The target is a glutaredoxin family protein from Cyanophyceae.

Target sequence: MKLILYTKPGCHLCEGLQEKLEQIQNDPESSCKFDLELRDITTREEWFLAYEYEVPVLFAAEETTTNGSKRQAEKPIPRPSPRIGVKKLEQMLQQYL

Starting nanobody, numbered sequentially rather than by an antibody scheme: QVQLVESGGGLVQAGGSLRLSCAASGSLSSIYKMGWYRQAPGKQRELVAVIKSDGGTKYADSVEGRSTISSDNAKNTVYLQLSSLKPEDTAVYYCNALERITTEYPEFTPYWGQGTQVTVSS

Predicted structure:
Amino acid sequence: MKLILYTKPGCHLCEGLQEKLEQIQNDPESSCKFDLELRDITTREEWFLAYEYEVPVLFAAEETTTNGSKRQAEKPIPRPSPRIGVKKLEQMLQQYL
Amino acid sequence: QVQLVESGGGLVQAGGSLRLSCAASGSLSSIYKMGWYRQAPGKQRELVAVIKSDGGTKYADSVEGRSTISSDNAKNTVYLQLSSLKPEDTAVYYCNALERITTEYPEFTPYWGQGTQVTVSS
Repeated sequence: MKLILYTKPGCHLCEGLQEKLEQIQNDPESSCKFDLELRDITTREEWFLAYEYEVPVLFAAEETTTNGSKRQAEKPIPRPSPRIGVKKLEQMLQQYL
Repeated sequence: QVQLVESGGGLVQAGGSLRLSCAASGSLSSIYKMGWYRQAPGKQRELVAVIKSDGGTKYADSVEGRSTISSDNAKNTVYLQLSSLKPEDTAVYYCNALERITTEYPEFTPYWGQGTQVTVSS
């Protein structure tokens, strides 16, 4: 399972969420097992236009294969409170993993 | 394929008002967001206002309080009312639309209009 975090440079809320996600990812006792992919919205116009005023945006992603081509299915995860604790964020993520 | 048709630009006196329109023509599965950006000579393109399909709006600080974005979703059309116009509002105004291709994974296709000139004289 992969998590996708849309970010931009200078986004402090994005940095805070990333730090919490990394804590969960690096916790050997956590049942949340995922890879974290960061997407800098300034590198693609469609991401920038979609998310410039909405970052951080978080998706759960699952790769699927169709006719020998790989496709990525992305499920939106509701934006957590900036003050959410790491354990509560972990509990929320269980619903999507 | 989508085309954006812009109208309503022109020359106005400072303190005046303008209404810009942008209609998306062609076959769209869904529009996620439409709005307006502007670019003055020698400056980077900047947001003016956007409206999402759910009705959510965002305005640049420079026009907040003197602009209103609205939509007619049945016609895939957005309107931007600008009032209390200032010479610094002089720019080419570009309509933008983001088409959402699928709800299972958010792929967007951006569309841009050709731009319409707004000139505010003192």

Nothing here is measured: the structures and outcomes are all computed predictions.

## Round 1: K33R, Y105G, P106R

Are K33R, Y105G and P106R together likely to make the binder stickier? No, likely less sticky. Originally, binder K33 hydrogen-bonds to the backbone of target L49 and A50, while in CDR3, Y105 lies against target R71 and E74, and P106 against target F59 and E74. The variant cannot be placed reliably, and no single substitution can be blamed.

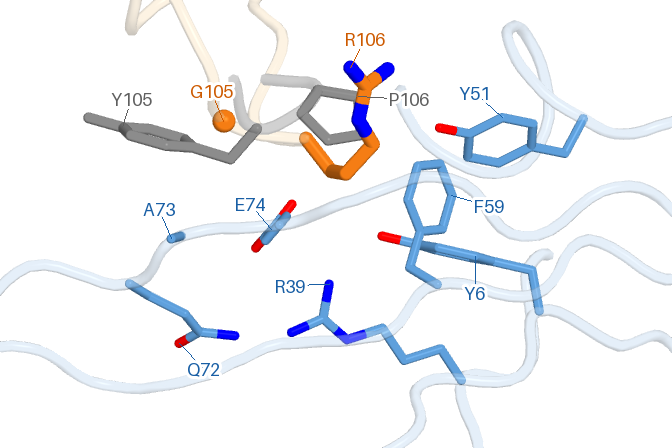
P106R and Y105G near target F59, Q72, A73 and E74, with old side chains gray, new ones orange and target residues blue. Each close-up shows one of several predicted models, with close polar atoms joined by dashes; only those that persist from model to model count as bonds in the text.

## Round 2: E104D

Is the E104D variant a stronger binder? No, it is predicted to bind about as well. Binder E104 grazes target A73 and E74, whereas the shorter aspartate forms a backbone-to-backbone hydrogen bond with E74. Losses elsewhere, including binder Y32's bond to target E54, may offset this.

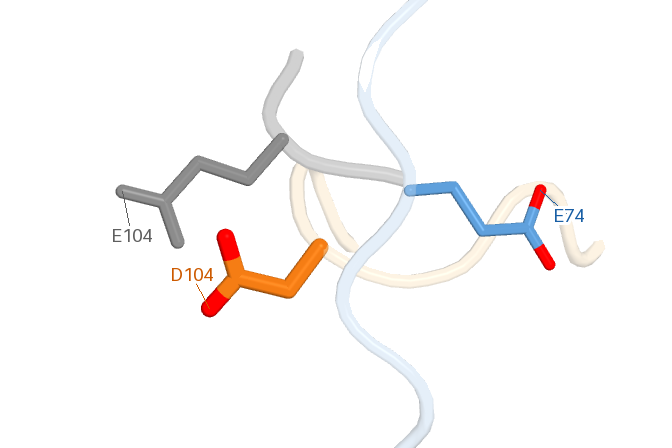
E104D beside target E74.

## Round 3: F108M

How should F108M rank against the best design so far, still the starting one? Level with it in predicted binding. Methionine rests on target A50 and Y51 as phenylalanine does, suggesting that this CDR3 position does not need an aromatic ring.

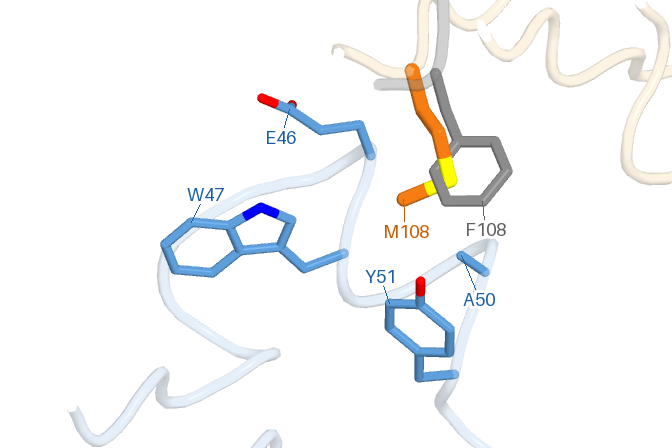
F108M with target E46, W47, A50 and Y51.

## Round 4: F108A

If you ordered F108A, should you expect better or worse binding? Worse; predicted binding drops. The variant has no dependable placement, perhaps because alanine is too small to cover target A50 and Y51 as phenylalanine and methionine do.

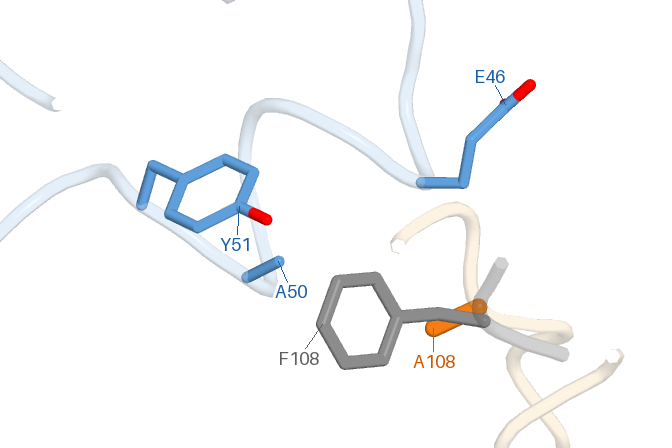
F108A with target E46, A50 and Y51.

## Round 5: T103E, Y105N, F108I

True or false: T103E, Y105N and F108I together would boost affinity. True, predicted affinity rises, and all three carry forward. Binder I108 keeps target Y51 but trades A50 for E46. Binder E103 brushes the target strand from R71 to K75, where threonine has no lasting contact, while N105 gives up tyrosine's hold on target R71 and E74. This round alone cannot apportion the credit.

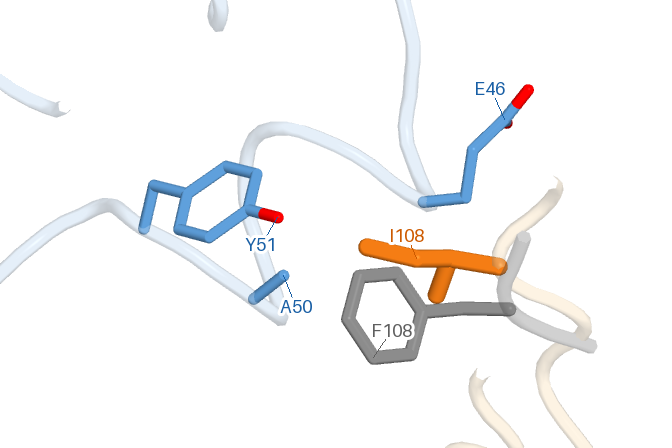
F108I with target E46, A50 and Y51.

## Round 6: E104T

Is E104T likely to make the binder stickier? No, likely unchanged. Binder E104 now leans on target R71, while threonine only skims target Q72 and A73. Neither that contact nor the negative charge seems essential.

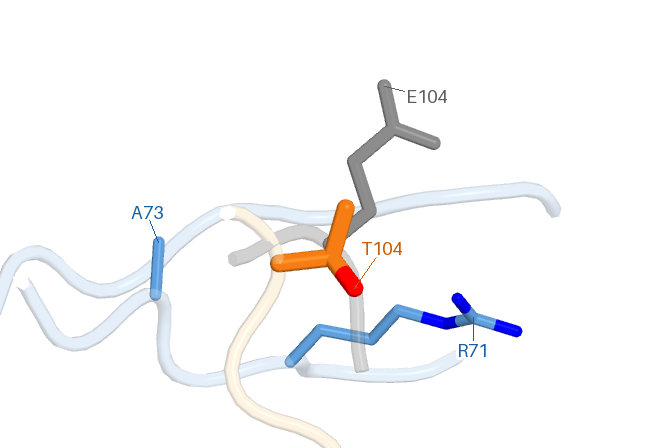
E104T near target R71 and A73.

## Round 7: Y32F

Is the Y32F variant a stronger binder? Yes, it is predicted to be stronger, and F32 is kept. In CDR1, tyrosine touches target A50 and Y51 and hydrogen-bonds to E54; phenylalanine, lacking the hydroxyl, retains only A50. A nonpolar ring may suit that alanine, but the contacts do not explain the gain.

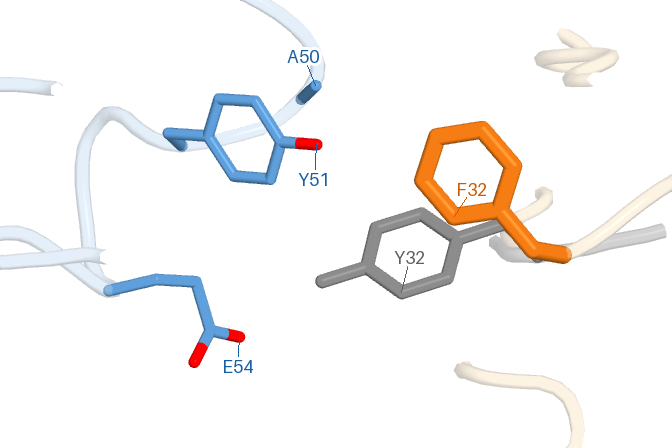
Y32F with target A50, Y51 and E54.

## Round 8: L98T

How should L98T rank against the best design so far? Far below it in predicted binding. Binder L98, in CDR3, sits on target L49 and A50, and with threonine no reliable binding arrangement emerges. A shorter, more polar side chain probably covers this hydrophobic patch poorly.

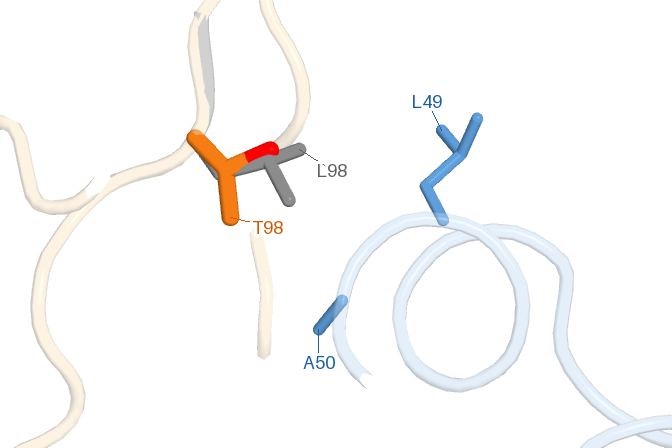
L98T, laid onto the earlier design's pose, with target L49 and A50.

## Round 9: K58Y

Suppose you are considering ordering K58Y: would it bind better or worse? Neither; the prediction is about the same. Lysine and tyrosine at this CDR2 position both lie against target Y53, so lysine's hydrocarbon stem may matter more than its charge.

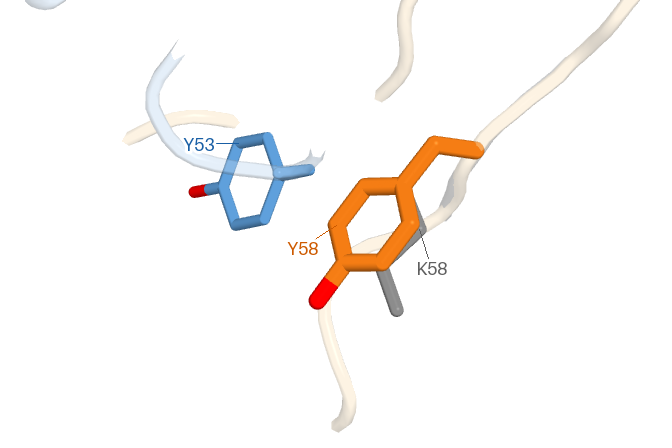
K58Y beside target Y53.

## Round 10: I108F

True or false: I108F would boost affinity. False; predicted affinity falls sharply. The restored ring contacts target A50 and Y51 instead of E46 and Y51. The binder shifts, and its R100 loses a hydrogen bond to target Y51. This isolated reversal suggests that compact, branched isoleucine fits better and contributes to the gain in round 5.

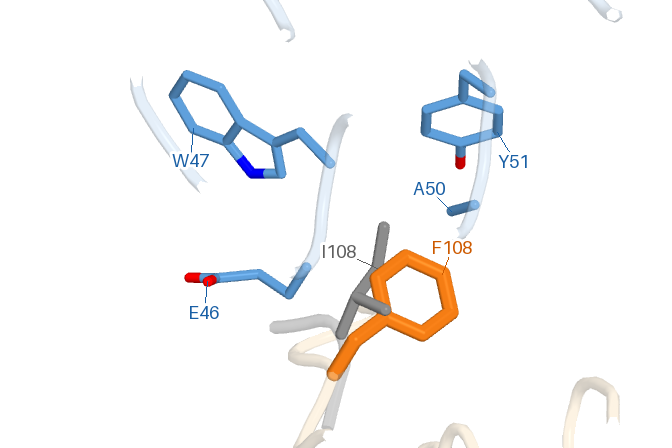
I108F with target E46, W47, A50 and Y51.

## Round 11: E103T, E104Y, I108F

Are E103T, E104Y and I108F together likely to make the binder stickier? No, likely less sticky. Binder position 103 has no stable contact either way, while Y104 newly touches and hydrogen-bonds to target R71. Binder F108 adds target A50 to E46 and Y51, but binder R100 again loses its bond to Y51. Round 10 makes phenylalanine the suspect, though the effects are mixed here.

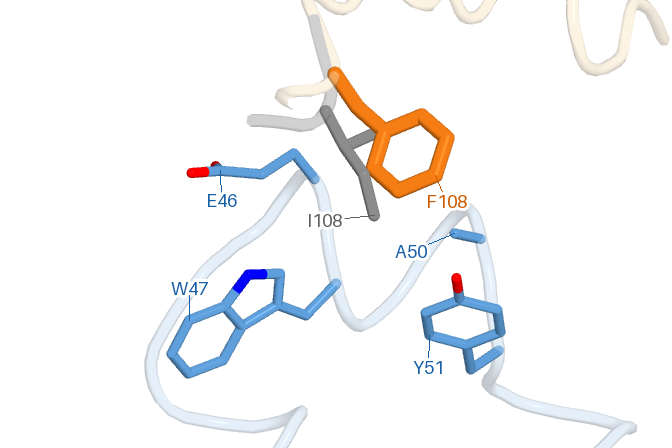
I108F near target E46, W47, A50 and Y51.

## Round 12: I101L

Is the I101L variant a stronger binder? Yes, stronger as modelled, and L101 is kept. Neither side chain holds onto the target, but nearby binder E103 gains a backbone-to-backbone hydrogen bond with target E74 and contact with K75. Leucine may help CDR3 settle along that strand, even though binder E107 now approaches the like-charged target E46.

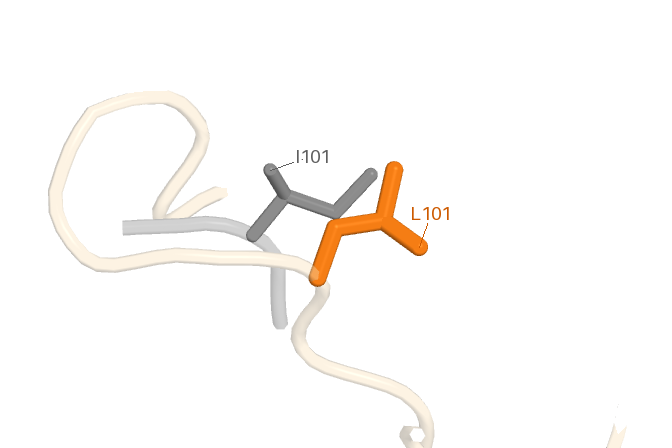
I101L, with no target residue close enough to draw.

## Round 13: G56S

How should G56S rank against the best design so far? Level with it in predicted binding. Neither residue at this CDR2 position engages the target steadily, and losing binder P110's contact with target E46 has no evident cost.

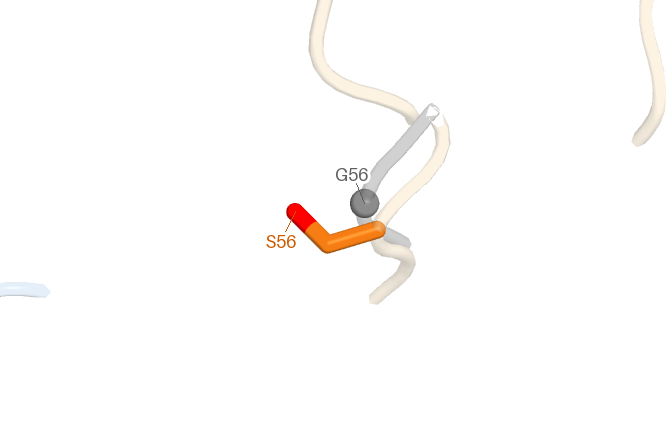
G56S, with no target residue within drawing range.

## Round 14: F32P, K58Y, N105Y

If you ordered a variant with F32P, K58Y and N105Y, would it bind better or worse? Worse; predicted binding drops. Binder P32 loses the ring's contact with target A50, Y58 keeps target Y53, and Y105 rests on target R71, which asparagine only grazes. Since K58Y alone is neutral in round 9, proline is a plausible cause, but it is not tested separately.

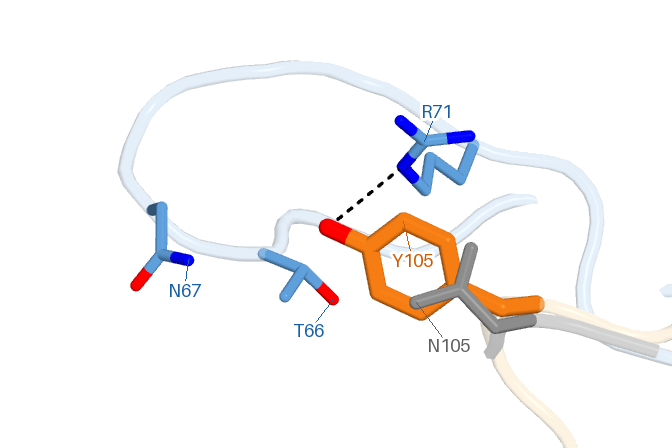
N105Y near target T66, N67 and R71.

## Round 15: T102S

True or false: T102S would boost affinity. True, predicted affinity goes up, and S102 carries forward. Neither threonine nor serine makes lasting target contact, but binder E107 no longer sits close to target E46. Removing a methyl group may let the loop adjust and ease that repulsion.

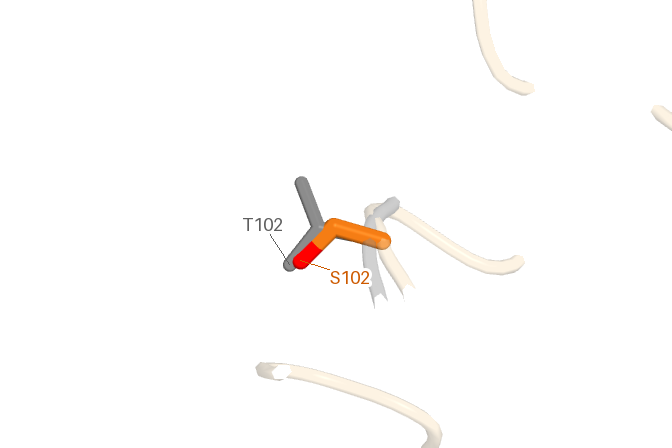
T102S, with no target residue near enough to show.

## Round 16: I108F

With L101 and S102 in place, is I108F likely to make the binder stickier? No, likely far less sticky. Phenylalanine again swaps target E46 for A50 while keeping Y51, and binder E103 stops nestling against target E74 and K75. The larger ring seems to disturb other parts of the loop.

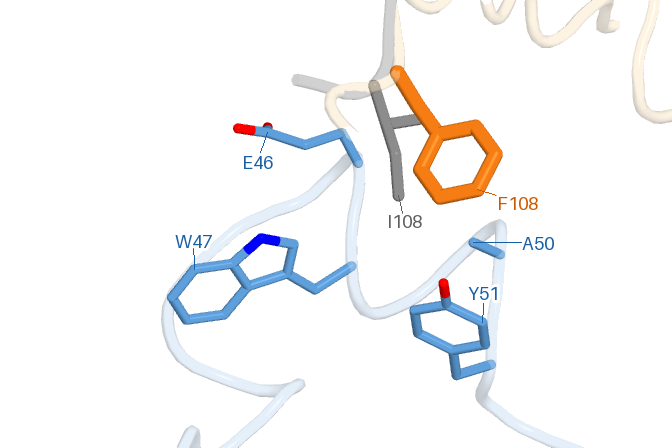
I108F beside target E46, W47, A50 and Y51.

## Round 17: R100S

Is the R100S variant a stronger binder? No, it is predicted to be weaker. Binder R100 now hydrogen-bonds to the backbone of target E74, which serine is presumably too short to reach. Binder K33 also loses its bond to the backbone of target L49.

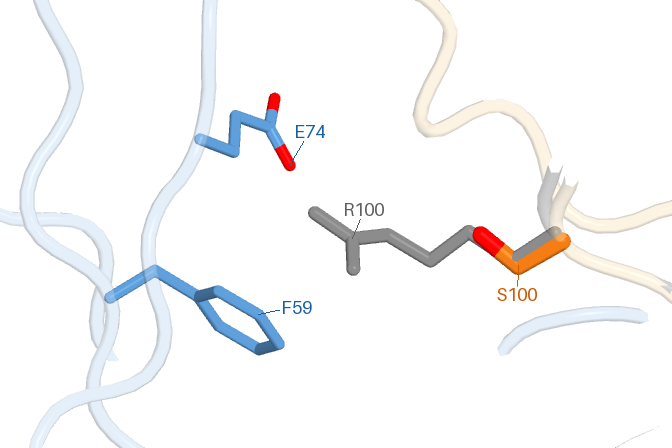
R100S with target F59 and E74.

## Round 18: R100Y

How should R100Y rank against the best design so far? Far below it in predicted binding. Tyrosine loses arginine's bond to target E74 and merely brushes target Y51. Binder E103 releases target E74 and K75, and binder E104 takes over the backbone pairing with E74. The loop appears to slip along the strand, so bulk seems no replacement for arginine's long, flexible hydrogen-bond donor.

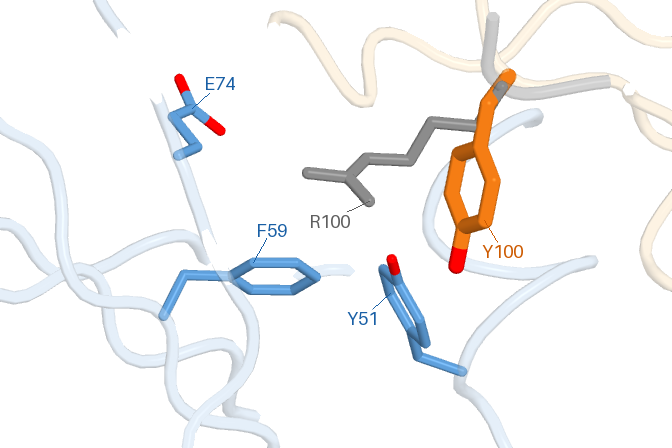
R100Y with target Y51, F59 and E74.

## Round 19: K58R

If you ordered K58R, should you expect better or worse binding? Neither; predicted binding is about the same. Arginine lies against target Y53 as lysine and tyrosine do, suggesting that several large side chains can serve here.

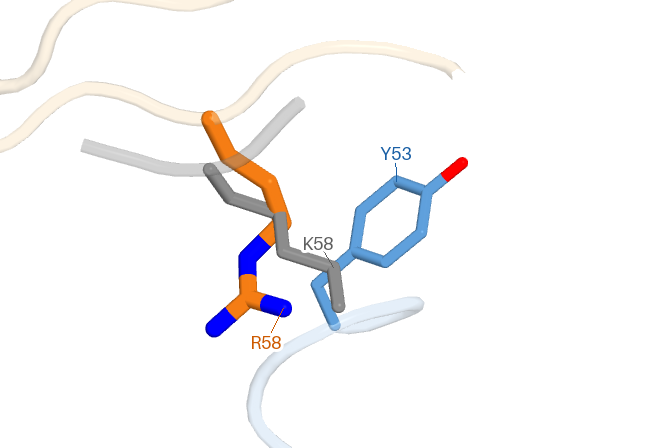
K58R beside target Y53.

## What the predictions favor

The best design overall carries Y32F, I101L, T102S, T103E, Y105N and F108I. It has a confidently modelled interface and is predicted to bind far better than the start.

Final sequence: QVQLVESGGGLVQAGGSLRLSCAASGSLSSIFKMGWYRQAPGKQRELVAVIKSDGGTKYADSVEGRSTISSDNAKNTVYLQLSSLKPEDTAVYYCNALERLSEENPEITPYWGQGTQVTVSS

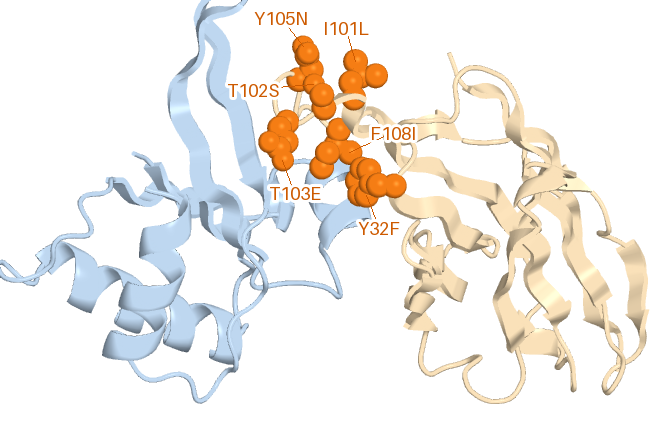
The whole final complex, with the target pale blue, the binder pale orange and side chains that differ from the start as orange spheres.

The predictions favor hydrophobic cover for L49 and A50 on the target's helix, supplied by binder F32, Y37, L98 and W112, with isoleucine at 108 against target E46 and Y51. Positive side chains surround this patch: binder K33 bonds to the helix backbone, while R45 and K52 form salt bridges with target E45 and E54, respectively. Target Y53 is met by binder L47 and by position 58, where lysine, arginine and tyrosine fare alike.

Along the target's strand, they favor arginine at binder position 100 reaching the backbone of target E74, with binder E103 pairing backbone to backbone with that residue and P106 resting against it. Leucine at 101 and serine at 102 appear to help indirectly, through the shape of the loop.

They argue against shrinking binder L98 to a polar residue, replacing R100 with serine or tyrosine, and putting alanine or phenylalanine at 108. Proline at 32 is also suspect, though it appears only in combination.